The target is a phosphoglycerate mutase from the Parcubacteria group: MKLIVIRHGETDLNKENRLQGSEGVNLPLNAAGQTMVEQLSKDLLISPEVIYASPLVRTQETAQILNKRFQVPIVTVPEIRERNFGTLSDKPRCEVDQQIILDDLEGHYDYRPYGGESVEEVTKRVREFVESLKTKKESSVMLVTHRGVIRILYDLYPNNVIGANIVPASKHIFEF

The starting binder is an antibody Fv: VH: DVQLQESGPSLVKPSQTLSLTCSVTGDSAYIEAVSWIRKFPGNRLEYMGFVIEEDLDVYNPSLKSRISITRDTSKNQYYLDLNSVTTEDTATYYCANNPGAYWGQGTLVTVSA VL: DIVLTQSPATLSVTPGNSVSLSCRASQSEKIRIHWYQQKSHESPRLLIKYNDKLASGIPSRFSGSGSGTDFTLSINSVETEDFGMYFCQQRVGAERTFGGGTKLEIK

Computed backbone of the complex, before any changes:
């Protein structure tokens, strides 16, 4: 099975360097983000048999734009939603304790004191979903998701896959 | 594979600015930020800093008044500027990814009159 | 602010034997230790992340452990390719201090 993983296009929270998780303001793609995803659609060489998308507006819009070309089912998957920052949601990164930001960049976070999620909790839900896909017989599937989930996928499946920068509208390939 | 490579002058005079470039090449790799580290004569390592966005800098406090780290994502290049150098800034300078799995080969910079 | 003291400064070992390298932190609160190897004329190589997590591609004879202020890098059955310098680094704050290093050399 080939897993095509897409980070959603740009939103204004990305542009403003704010923490954008599963909670807080649920923004659509901005104009640049829509353009990035349209360009990605033209550049994709592989057609998925199904698109699994995080429930957030930015991922749903990204999936809809890509699916203009592929015309496959889009299935909403809560397990691949972004990490929950709790009460730190929507804050500018510069207003958050620098050590929290540094640890998060290295995949070492626990937002439970803020009402959010730990990295272990996010890893569990992401692993469970991806492992469930391995029992399916599709040869090619697409995930439309977030930076935090893609970091976890690289941590869970490090062999043979070293992805590019996880920028808006980036593509990451995993094979099983 | 990802490769990091430092480039710049090997000799800089005191009071000048040391400017180095880290170039990132190779296959797809997860590199969200590049750090600068230096190794002094005598095997002492010092973490210098990195930048993740234009408005969020992480600099070693001992260097904060004279260091600037910037990036050009279109060229996949990262830059170190260290102002007002002295002979105590003589070191081998490395760039590395965060968390430190990939390092450049290092470049020796000598600060001498 | 956080000082890392590595001991011993030099450790002589016969290949095939096991060794432990010490890194002691001046403070105990939420210390996160990376371990690096640097051979002569080479760049540092990440061995251990966050006290005890083996970095990708590193042989399983390397392991990290520790709590509080005391952290250890262990090498089971040292091989000739393991000789060189070993550094610990704390990942707290912007200083991200390195220890002074331990030289592992052939006995």
């Amino acid at each position: 099975m080939k897993l095509i993983v897409i980070r959603h296009g740009e939103t204004d929270l990305n542009k403003e360097n704010r923490l954008q998780g599963s909670e807080g303001v649920n923004l659509p793609l901005n104009a640049a983000g829509q353009t990035m995803v349209e360009q990605l659609s033209k550049d994709l060489l592989i057609s998925p048999e199904v698109i699994y998308a995080s429930p957030l507006v930015r991922t749903q819009e990204t999936a809809q734009i890509l699916n203009k070309r592929f015309q496959v089912p889009i299935v909403t998957v809560p397990e691949i939603r972004e990490r929950n920052f709790g009460t730190l949601s929507d804050k500018p990164r510069c207003e958050v304790d620098q050590q929290i930001i540094l640890d998060d960049l290295e995949g070492h976070y626990d937002y439970r004191p803020y009402g959010g999620e730990s990295v272990e909790e996010v890893t569990k839900r992401v692993r469970e979903f991806v492992e469930s896909l391995k029992t399916k017989k599709e040869s090619s599937v697409m995930l439309v998701t977030h930076r935090g989930v893609i970091r976890i996928l690289y941590d869970l499946y490090p062999n043979n896959v070293i992805g590019a920068n996880i920028v808006p509208a980036s593509k990451h390939i995993f094979e099983f | 594979d990802v490769q990091l490579q430092e480039s710049g002058p090997s000799l800089v005079k005191p009071s000048q600015t040391l400017s180095l470039t880290c170039s990132v090449t190779g296959d797809s790799a997860y590199i969200e930020a590049v750090s600068w580290i230096r190794k002094f004569p005598g095997n002492r390592l010092e973490y210098m800093g990195f930048v993740i966005e234009e408005d969020l800098d992480v600099y070693n406090p001992s260097l904060k008044s004279r260091i600037s780290i910037t990036r050009d994502t279109s060229k996949n290049q990262y830059y170190l500027d260290l102002n007002s150098v002295t002979t105590e800034d003589t070191a081998t300078y490395y760039c590395a990814n965060n968390p430190g799995a990939y390092w450049g080969q290092g470049t020796l910079v000598t600060v001498s009159a | 602010d956080i000082v890392l003291t590595q001991s011993p400064a030099t450790l002589s070992v016969t290949p095939g034997n096991s060794v432990s390298l010490s890194c002691r932190a001046s403070q105990s609160e939420k210390i996160r230790i990376h371990w690096y190897q640097q051979k002569s004329h080479e760049s540092p190589r990440l061995l251990i992340k966050y006290n005890d997590k083996l970095a990708s591609g590193i042989p399983s004879r390397f392991s990290g452990s520790g709590s509080g202020t005391d952290f250890t890098l262990s090498i089971n059955s040292v091989e000739t390719e393991d000789f060189g310098m070993y550094f610990c680094q704390q990942r707290v704050g912007a200083e991200r201090t390195f220890g002074g290093g331990t030289k592992l050399e052939i006995k």

The site centers on a helical stretch of the target that includes Arg93, Gln98, Gln99, Leu102, Leu105 and Glu106. Asn17, Arg147 and a loop running from Asn159 to Val167 also contribute. Nothing here was made or tested, so all structures and binding effects are predictions.

Numbering is sequential along each chain, and binder residues are marked heavy-chain or light-chain. Each variant is compared with the template, the best design up to that point.

## Three replacements in CDR-H2

What does heavy-chain E53H/L56I/V58L do? Predicted binding stays about the same. Heavy-chain His53 gives up the glutamate's salt bridge to target Arg93 and its contact with Asn17. Heavy-chain Ile56 only grazes Arg93, and heavy-chain Leu58 keeps target Leu102 but loses Gln98. The contacts do not explain why these losses cost so little.

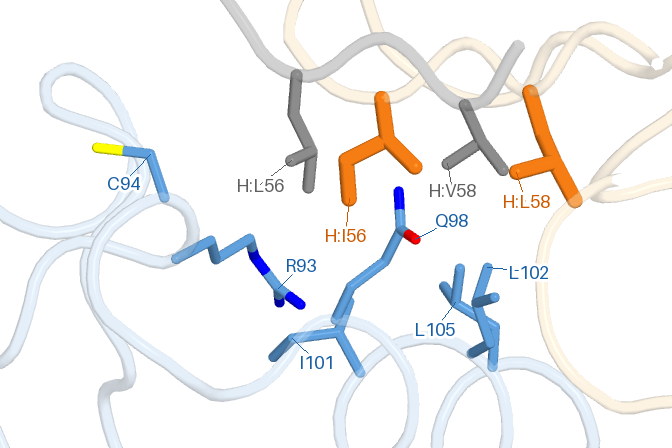
Heavy-chain L56I/V58L near target Arg93, Gln98 and Leu102, with old side chains in gray, new ones in orange and the target in blue. Only one of the repeated predictions is pictured each time, with dashes for its possible hydrogen bonds; the text follows the consensus of the predictions, so the two can differ.

## Aliphatic side chains in two loops

How does heavy-chain S28L/A29V fare alongside light-chain R96L? The variant is predicted to bind more weakly. Both heavy-chain positions still only skim the target loop around Ile162 and Gly163. Light-chain Arg96 formed a salt bridge with target Glu106, which leucine cannot do. That is a plausible cause, though it is not tested separately.

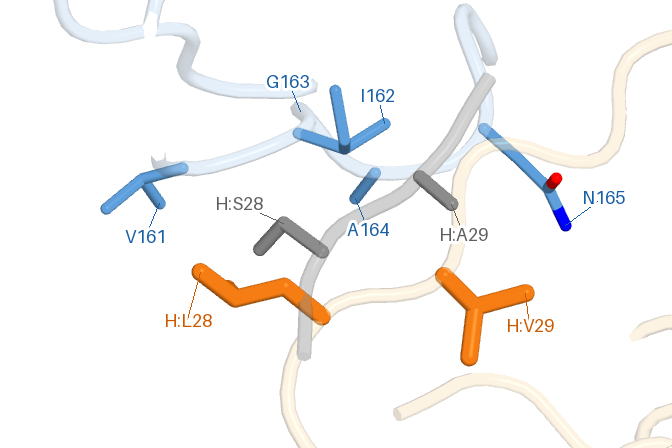
Heavy-chain S28L/A29V beside target Val161 through Asn165.

## A ring at heavy-chain 56

Does heavy-chain L56F change anything? It comes out about level in the prediction. The leucine lay against target Arg93, and the larger ring also reaches Gln98 and Ile101. Elsewhere, contacts come and go, including a lost hydrogen bond from the light-chain Gly93 backbone to target Gln99. The template stays.

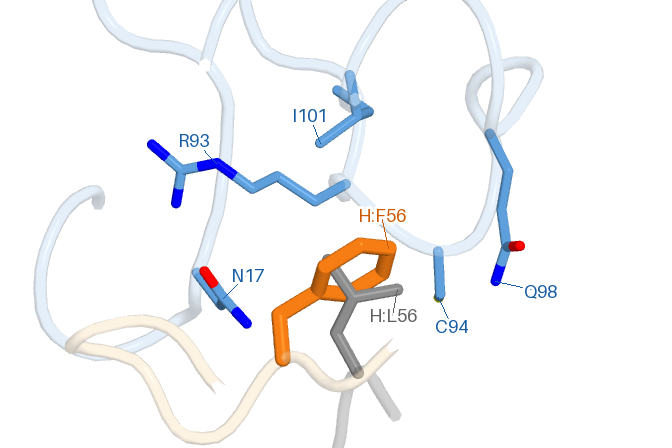
Heavy-chain L56F with target Arg93, Gln98 and Ile101.

## Isoleucine in CDR-H1

What about heavy-chain A29I? Predicted binding is essentially unchanged. The alanine brushed target Gly163 through Asn165, while the isoleucine makes a backbone-to-backbone hydrogen bond with Gly163. The extra side-chain bulk finds no steady partner, and the replacement is not kept.

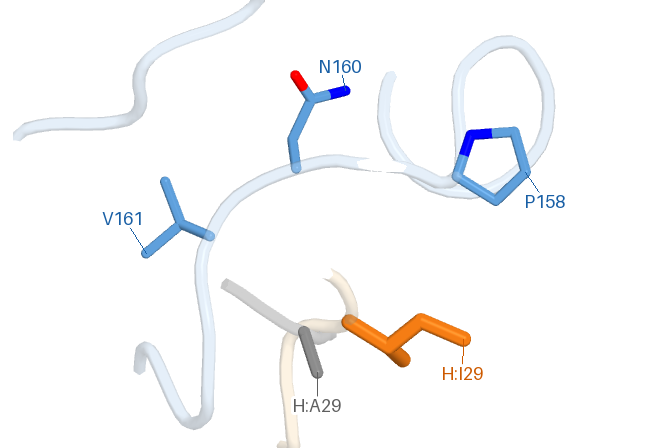
Heavy-chain A29I, with the old binder laid onto the new pose, and target Pro158, Asn160 and Val161.

## Histidine, tyrosine and glycine

Where does heavy-chain S28H/F50Y/D55G land? It comes out behind in the prediction. Heavy-chain His28 gains a backbone hydrogen bond with target Gly163, and heavy-chain Tyr50 covers target Leu102 and Leu105 as the phenylalanine did. Heavy-chain Gly55 loses the aspartate's hydrogen bond to target Asn17. Either that loss or a hydroxyl placed against leucines could be responsible.

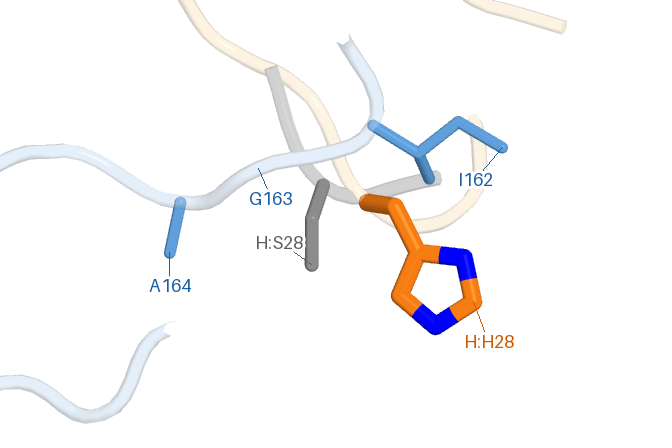
Heavy-chain S28H beside target Ile162, Gly163 and Ala164.

## Hydroxyl-bearing side chains

What follows from heavy-chain S28Y/E32Y/D55T? This combination is predicted to weaken binding, and the pose shifts. Heavy-chain Tyr28 settles against target Ile162, and heavy-chain Thr55 trades the Asn17 hydrogen bond for contact with Leu105. Heavy-chain Tyr32 touches target Leu105 and Arg151 but forfeits the glutamate's salt bridges to Arg147 and Arg151. Removing acids from this basic patch probably hurts.

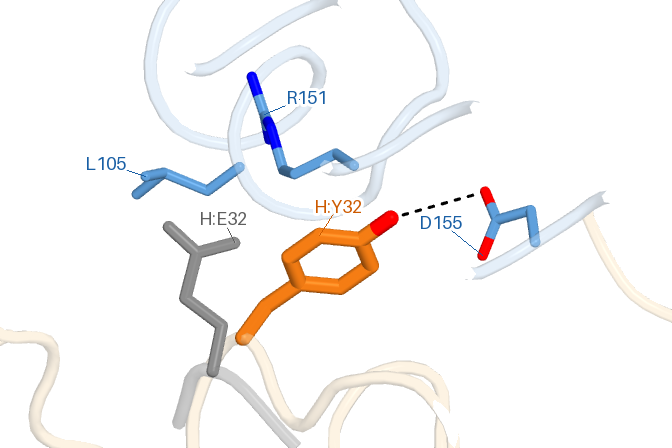
Heavy-chain E32Y, with the old binder laid onto the new pose, and target Leu105, Arg151 and Asp155.

## Tryptophan at heavy-chain 30

How does heavy-chain Y30W compare? By the score, it roughly ties the template, which stays. The tyrosine hydrogen-bonded to target Arg151 and touched Ile166. The tryptophan instead rests against Tyr154, Ala164 and Asn165, apparently an even exchange.

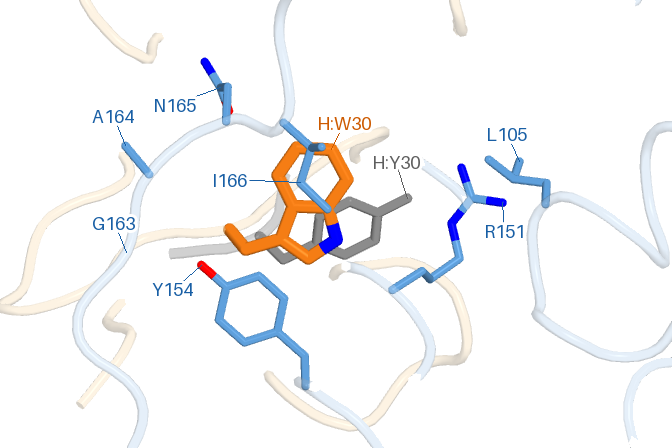
Heavy-chain Y30W among target Arg151, Tyr154, Ala164, Asn165 and Ile166.

## A shorter acid

Does heavy-chain E53D matter? It has no clear effect on predicted binding and is not kept. The aspartate retains the salt bridge to target Arg93 and adds Arg147, while losing Asn17. Since the variant with histidine here also tied, charge at this position seems dispensable.

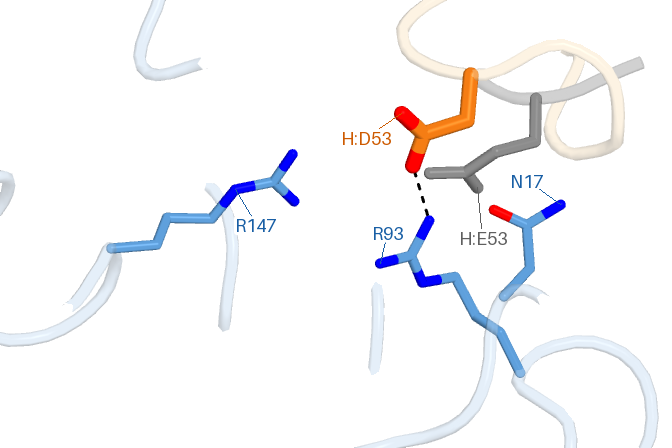
Heavy-chain E53D with target Asn17, Arg93 and Arg147.

## Serine in CDR-L3

What happens with light-chain V92S? It is inferior by the score. Valine and serine both make only glancing contact with target Gln99, so direct contacts explain little. The neighboring light-chain Gly93 loses its backbone hydrogen bond to Gln99, and the branched valine may help shape this loop.

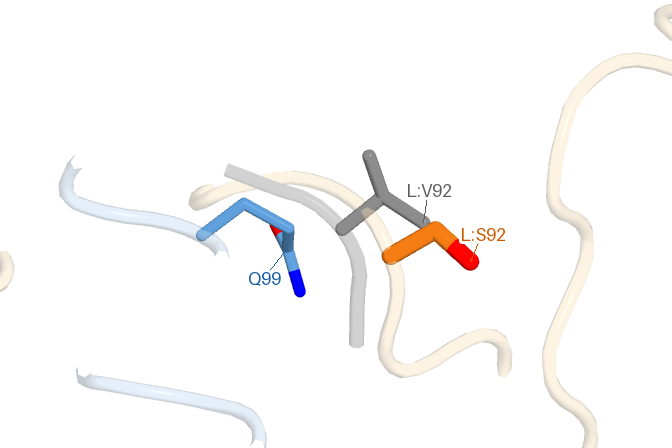
Light-chain V92S next to target Gln99.

## CDR-H2 and CDR-L3 together

How does heavy-chain E54G/L56F do with light-chain G93V? This variant is predicted to bind more tightly and becomes the template. Heavy-chain Glu54 had no steady partner, whereas glycine offers a backbone hydrogen bond to target Asn17, perhaps through added flexibility. Heavy-chain Phe56 extends from target Arg93 to Ile101. Light-chain Val93 exchanges glycine's hydrogen bond to target Gln99 for light contact with Gln99 and Leu102.

Elsewhere, CDR-H3 picks up target Ile162, and heavy-chain Glu53 loses its salt bridge. L56F alone was neutral, so the gain presumably needs at least one of the other replacements.

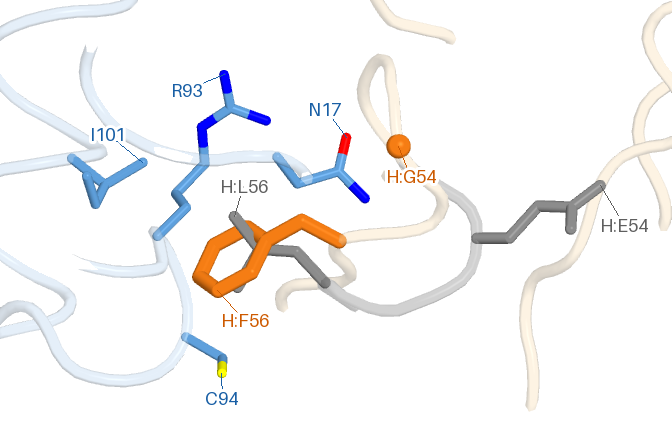
Heavy-chain E54G/L56F with target Asn17, Arg93, Cys94 and Ile101.

## Two arginines and a leucine

What comes of heavy-chain I31R/Y102L with light-chain Y50R? The set comes out ahead in the prediction, and all three replacements enter the template. Heavy-chain Ile31 had only brushed target Asn165, while the long arginine lies against Val167. Heavy-chain Leu102 loses the tyrosine's hydrogen bond to the target Ile162 backbone but nestles against Ile162 and Gly163. Light-chain Arg50 abandons target Glu106 for a salt bridge with Asp155. This comparison cannot apportion the credit.

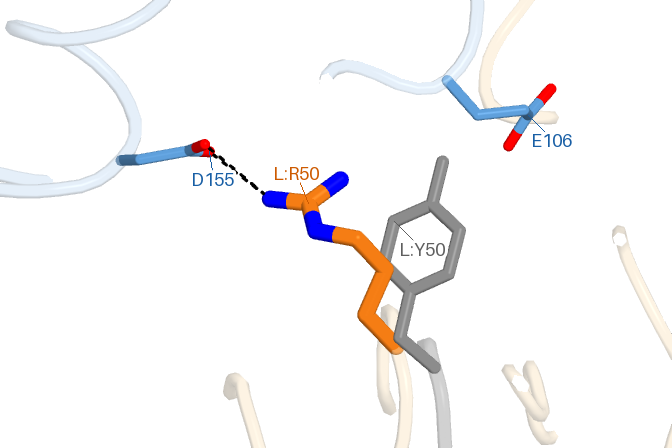
Light-chain Y50R with target Glu106 and Asp155.

## Revisiting light-chain 50

What if light-chain R50Y restores the original residue? The reversal is predicted to strengthen binding and is carried forward. Tyrosine gives up target Asp155, hydrogen-bonds to the side chain and backbone of Glu106, and lies against Glu106 and His108. Heavy-chain Glu32 also regains a salt bridge to target Arg147 that the previous variant had lost.

A ring with a hydroxyl seems to suit this spot better than a positive charge. The previous gain therefore appears to come from heavy-chain I31R/Y102L, despite the light-chain arginine.

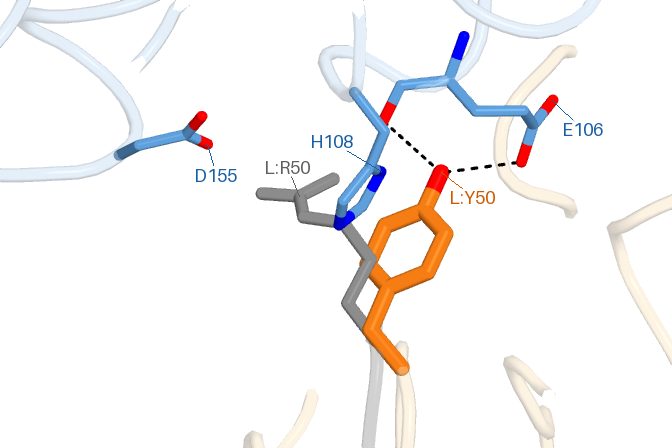
Light-chain R50Y with target Glu106, His108 and Asp155.

## Threonine at light-chain 91

What is the effect of light-chain R91T? The variant is predicted to bind more weakly. Threonine still touches target Glu106, but a hydrogen bond takes the place of the arginine's salt bridge. Light-chain His34 gains a hydrogen bond to Glu106 as light-chain Tyr50 loses one. Neutral partners apparently cannot make up for the missing charge.

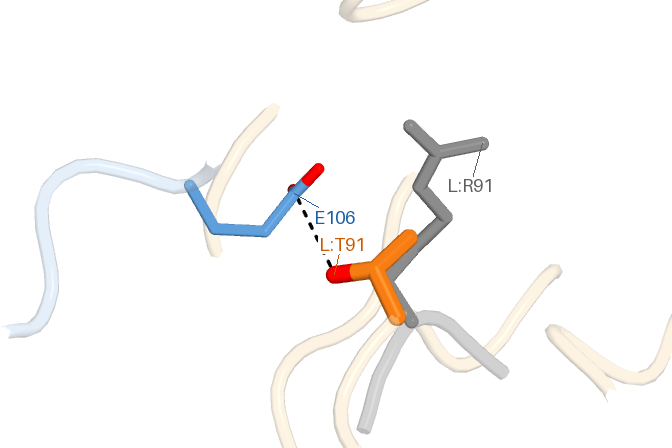
Light-chain R91T beside target Glu106.

## Two smaller, one larger

How does heavy-chain F50S/E53G perform with light-chain A94L? It falls far behind in the prediction. Heavy-chain Ser50 loses the ring's hold on target Leu102 and Leu105, and heavy-chain Gly53 drops a backbone hydrogen bond to target Arg93. Light-chain Leu94 sits more snugly than alanine, against target Gln99 and Leu102. Because position 53 tolerated earlier changes, the lost phenylalanine is the leading suspect, though it is not isolated.

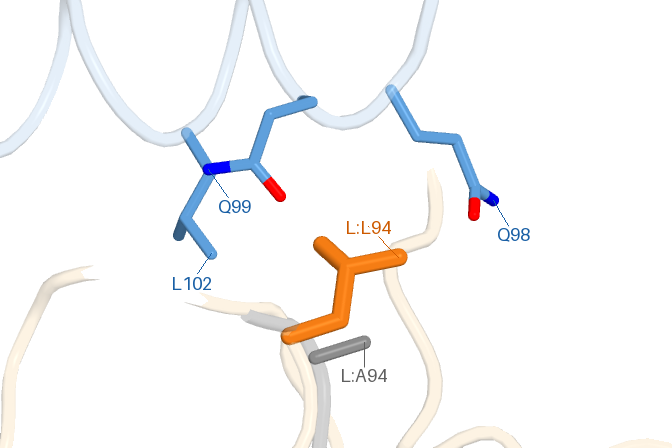
Light-chain A94L with target Gln98, Gln99 and Leu102.

## Threonine at heavy-chain 32

What does heavy-chain E32T do on its own? It is predicted to weaken binding sharply. The glutamate formed a salt bridge with target Arg147, touched Asn165 and hydrogen-bonded to the Ile166 backbone. The shorter, neutral threonine keeps none of this, and heavy-chain Asp27 and Ala29 also lose their hydrogen bonds to target Asn165. The acid seems to anchor CDR-H1, consistent with the earlier variant carrying tyrosine here.

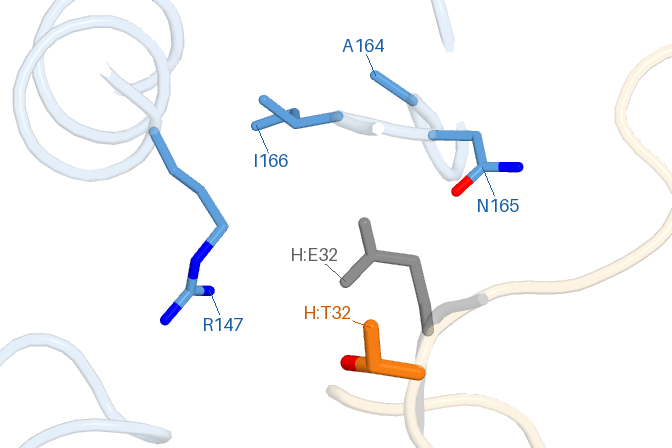
Heavy-chain E32T with target Arg147, Ala164, Asn165 and Ile166.

## CDR-H2 and CDR-H3 together

Where does heavy-chain I52A/D57E/A101R leave the design? It is inferior by the score. Heavy-chain Ile52 rested against target Arg93 and Leu105, and alanine holds neither. Heavy-chain Glu57 and Arg101 find no steady partners, where their predecessors grazed target Gln98 and Ile162, respectively. The lost isoleucine packing is the likeliest cause, although the other replacements may contribute.

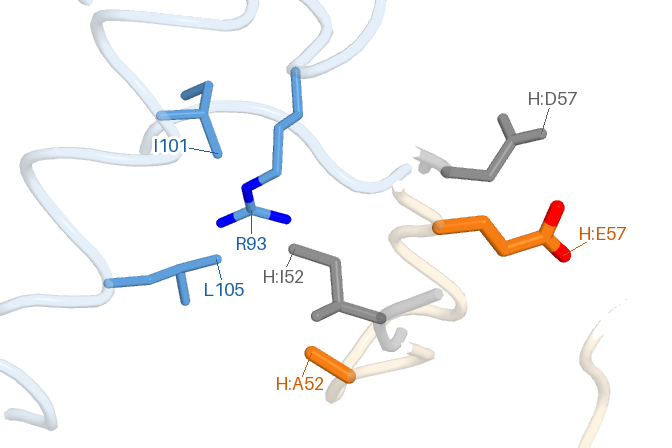
Heavy-chain I52A/D57E with target Arg93, Ile101 and Leu105.

## What the target wants

The best design carries heavy-chain I31R/E54G/L56F/Y102L and light-chain G93V. It is predicted to bind far more tightly than the start, with a confidently modelled interface.

Its sequence is: VH: DVQLQESGPSLVKPSQTLSLTCSVTGDSAYREAVSWIRKFPGNRLEYMGFVIEGDFDVYNPSLKSRISITRDTSKNQYYLDLNSVTTEDTATYYCANNPGALWGQGTLVTVSA VL: DIVLTQSPATLSVTPGNSVSLSCRASQSEKIRIHWYQQKSHESPRLLIKYNDKLASGIPSRFSGSGSGTDFTLSINSVETEDFGMYFCQQRVVAERTFGGGTKLEIK

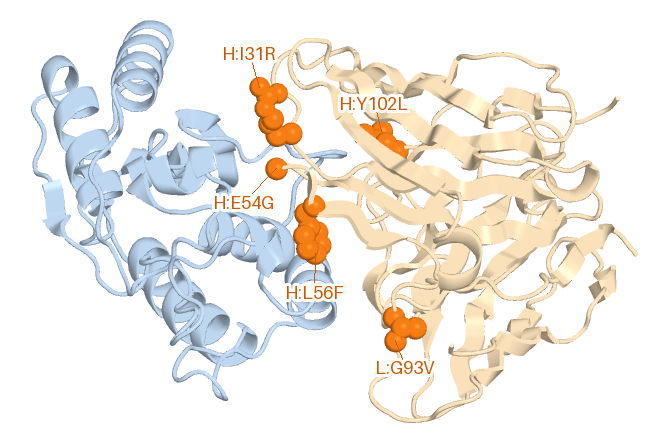
The final complex, with the target in pale blue, the binder in pale orange and side chains that differ from the start as orange spheres.

The predictions favor an acid at heavy-chain 32, facing target Arg147, with the rest of CDR-H1 gathered around Asn165. At target Glu106, they favor light-chain Arg91 and Tyr50, probably supported by light-chain Arg96. They also favor valine over serine at light-chain 92.

Grouped replacements suggest that target Leu102, Leu105 and the neighboring Arg93 want bulky hydrophobic cover, supplied by heavy-chain Phe50 and Ile52. Heavy-chain Arg31, Gly54, Phe56 and Leu102 and light-chain Val93 are favored in combination, with their individual shares unresolved. Heavy-chain 29, 30 and 53 allow some latitude.

The predictions argue against neutralizing the charges that face target Arg147 and Glu106, shrinking the hydrophobic side chains over the helix, or trading light-chain Tyr50 for a salt bridge to target Asp155.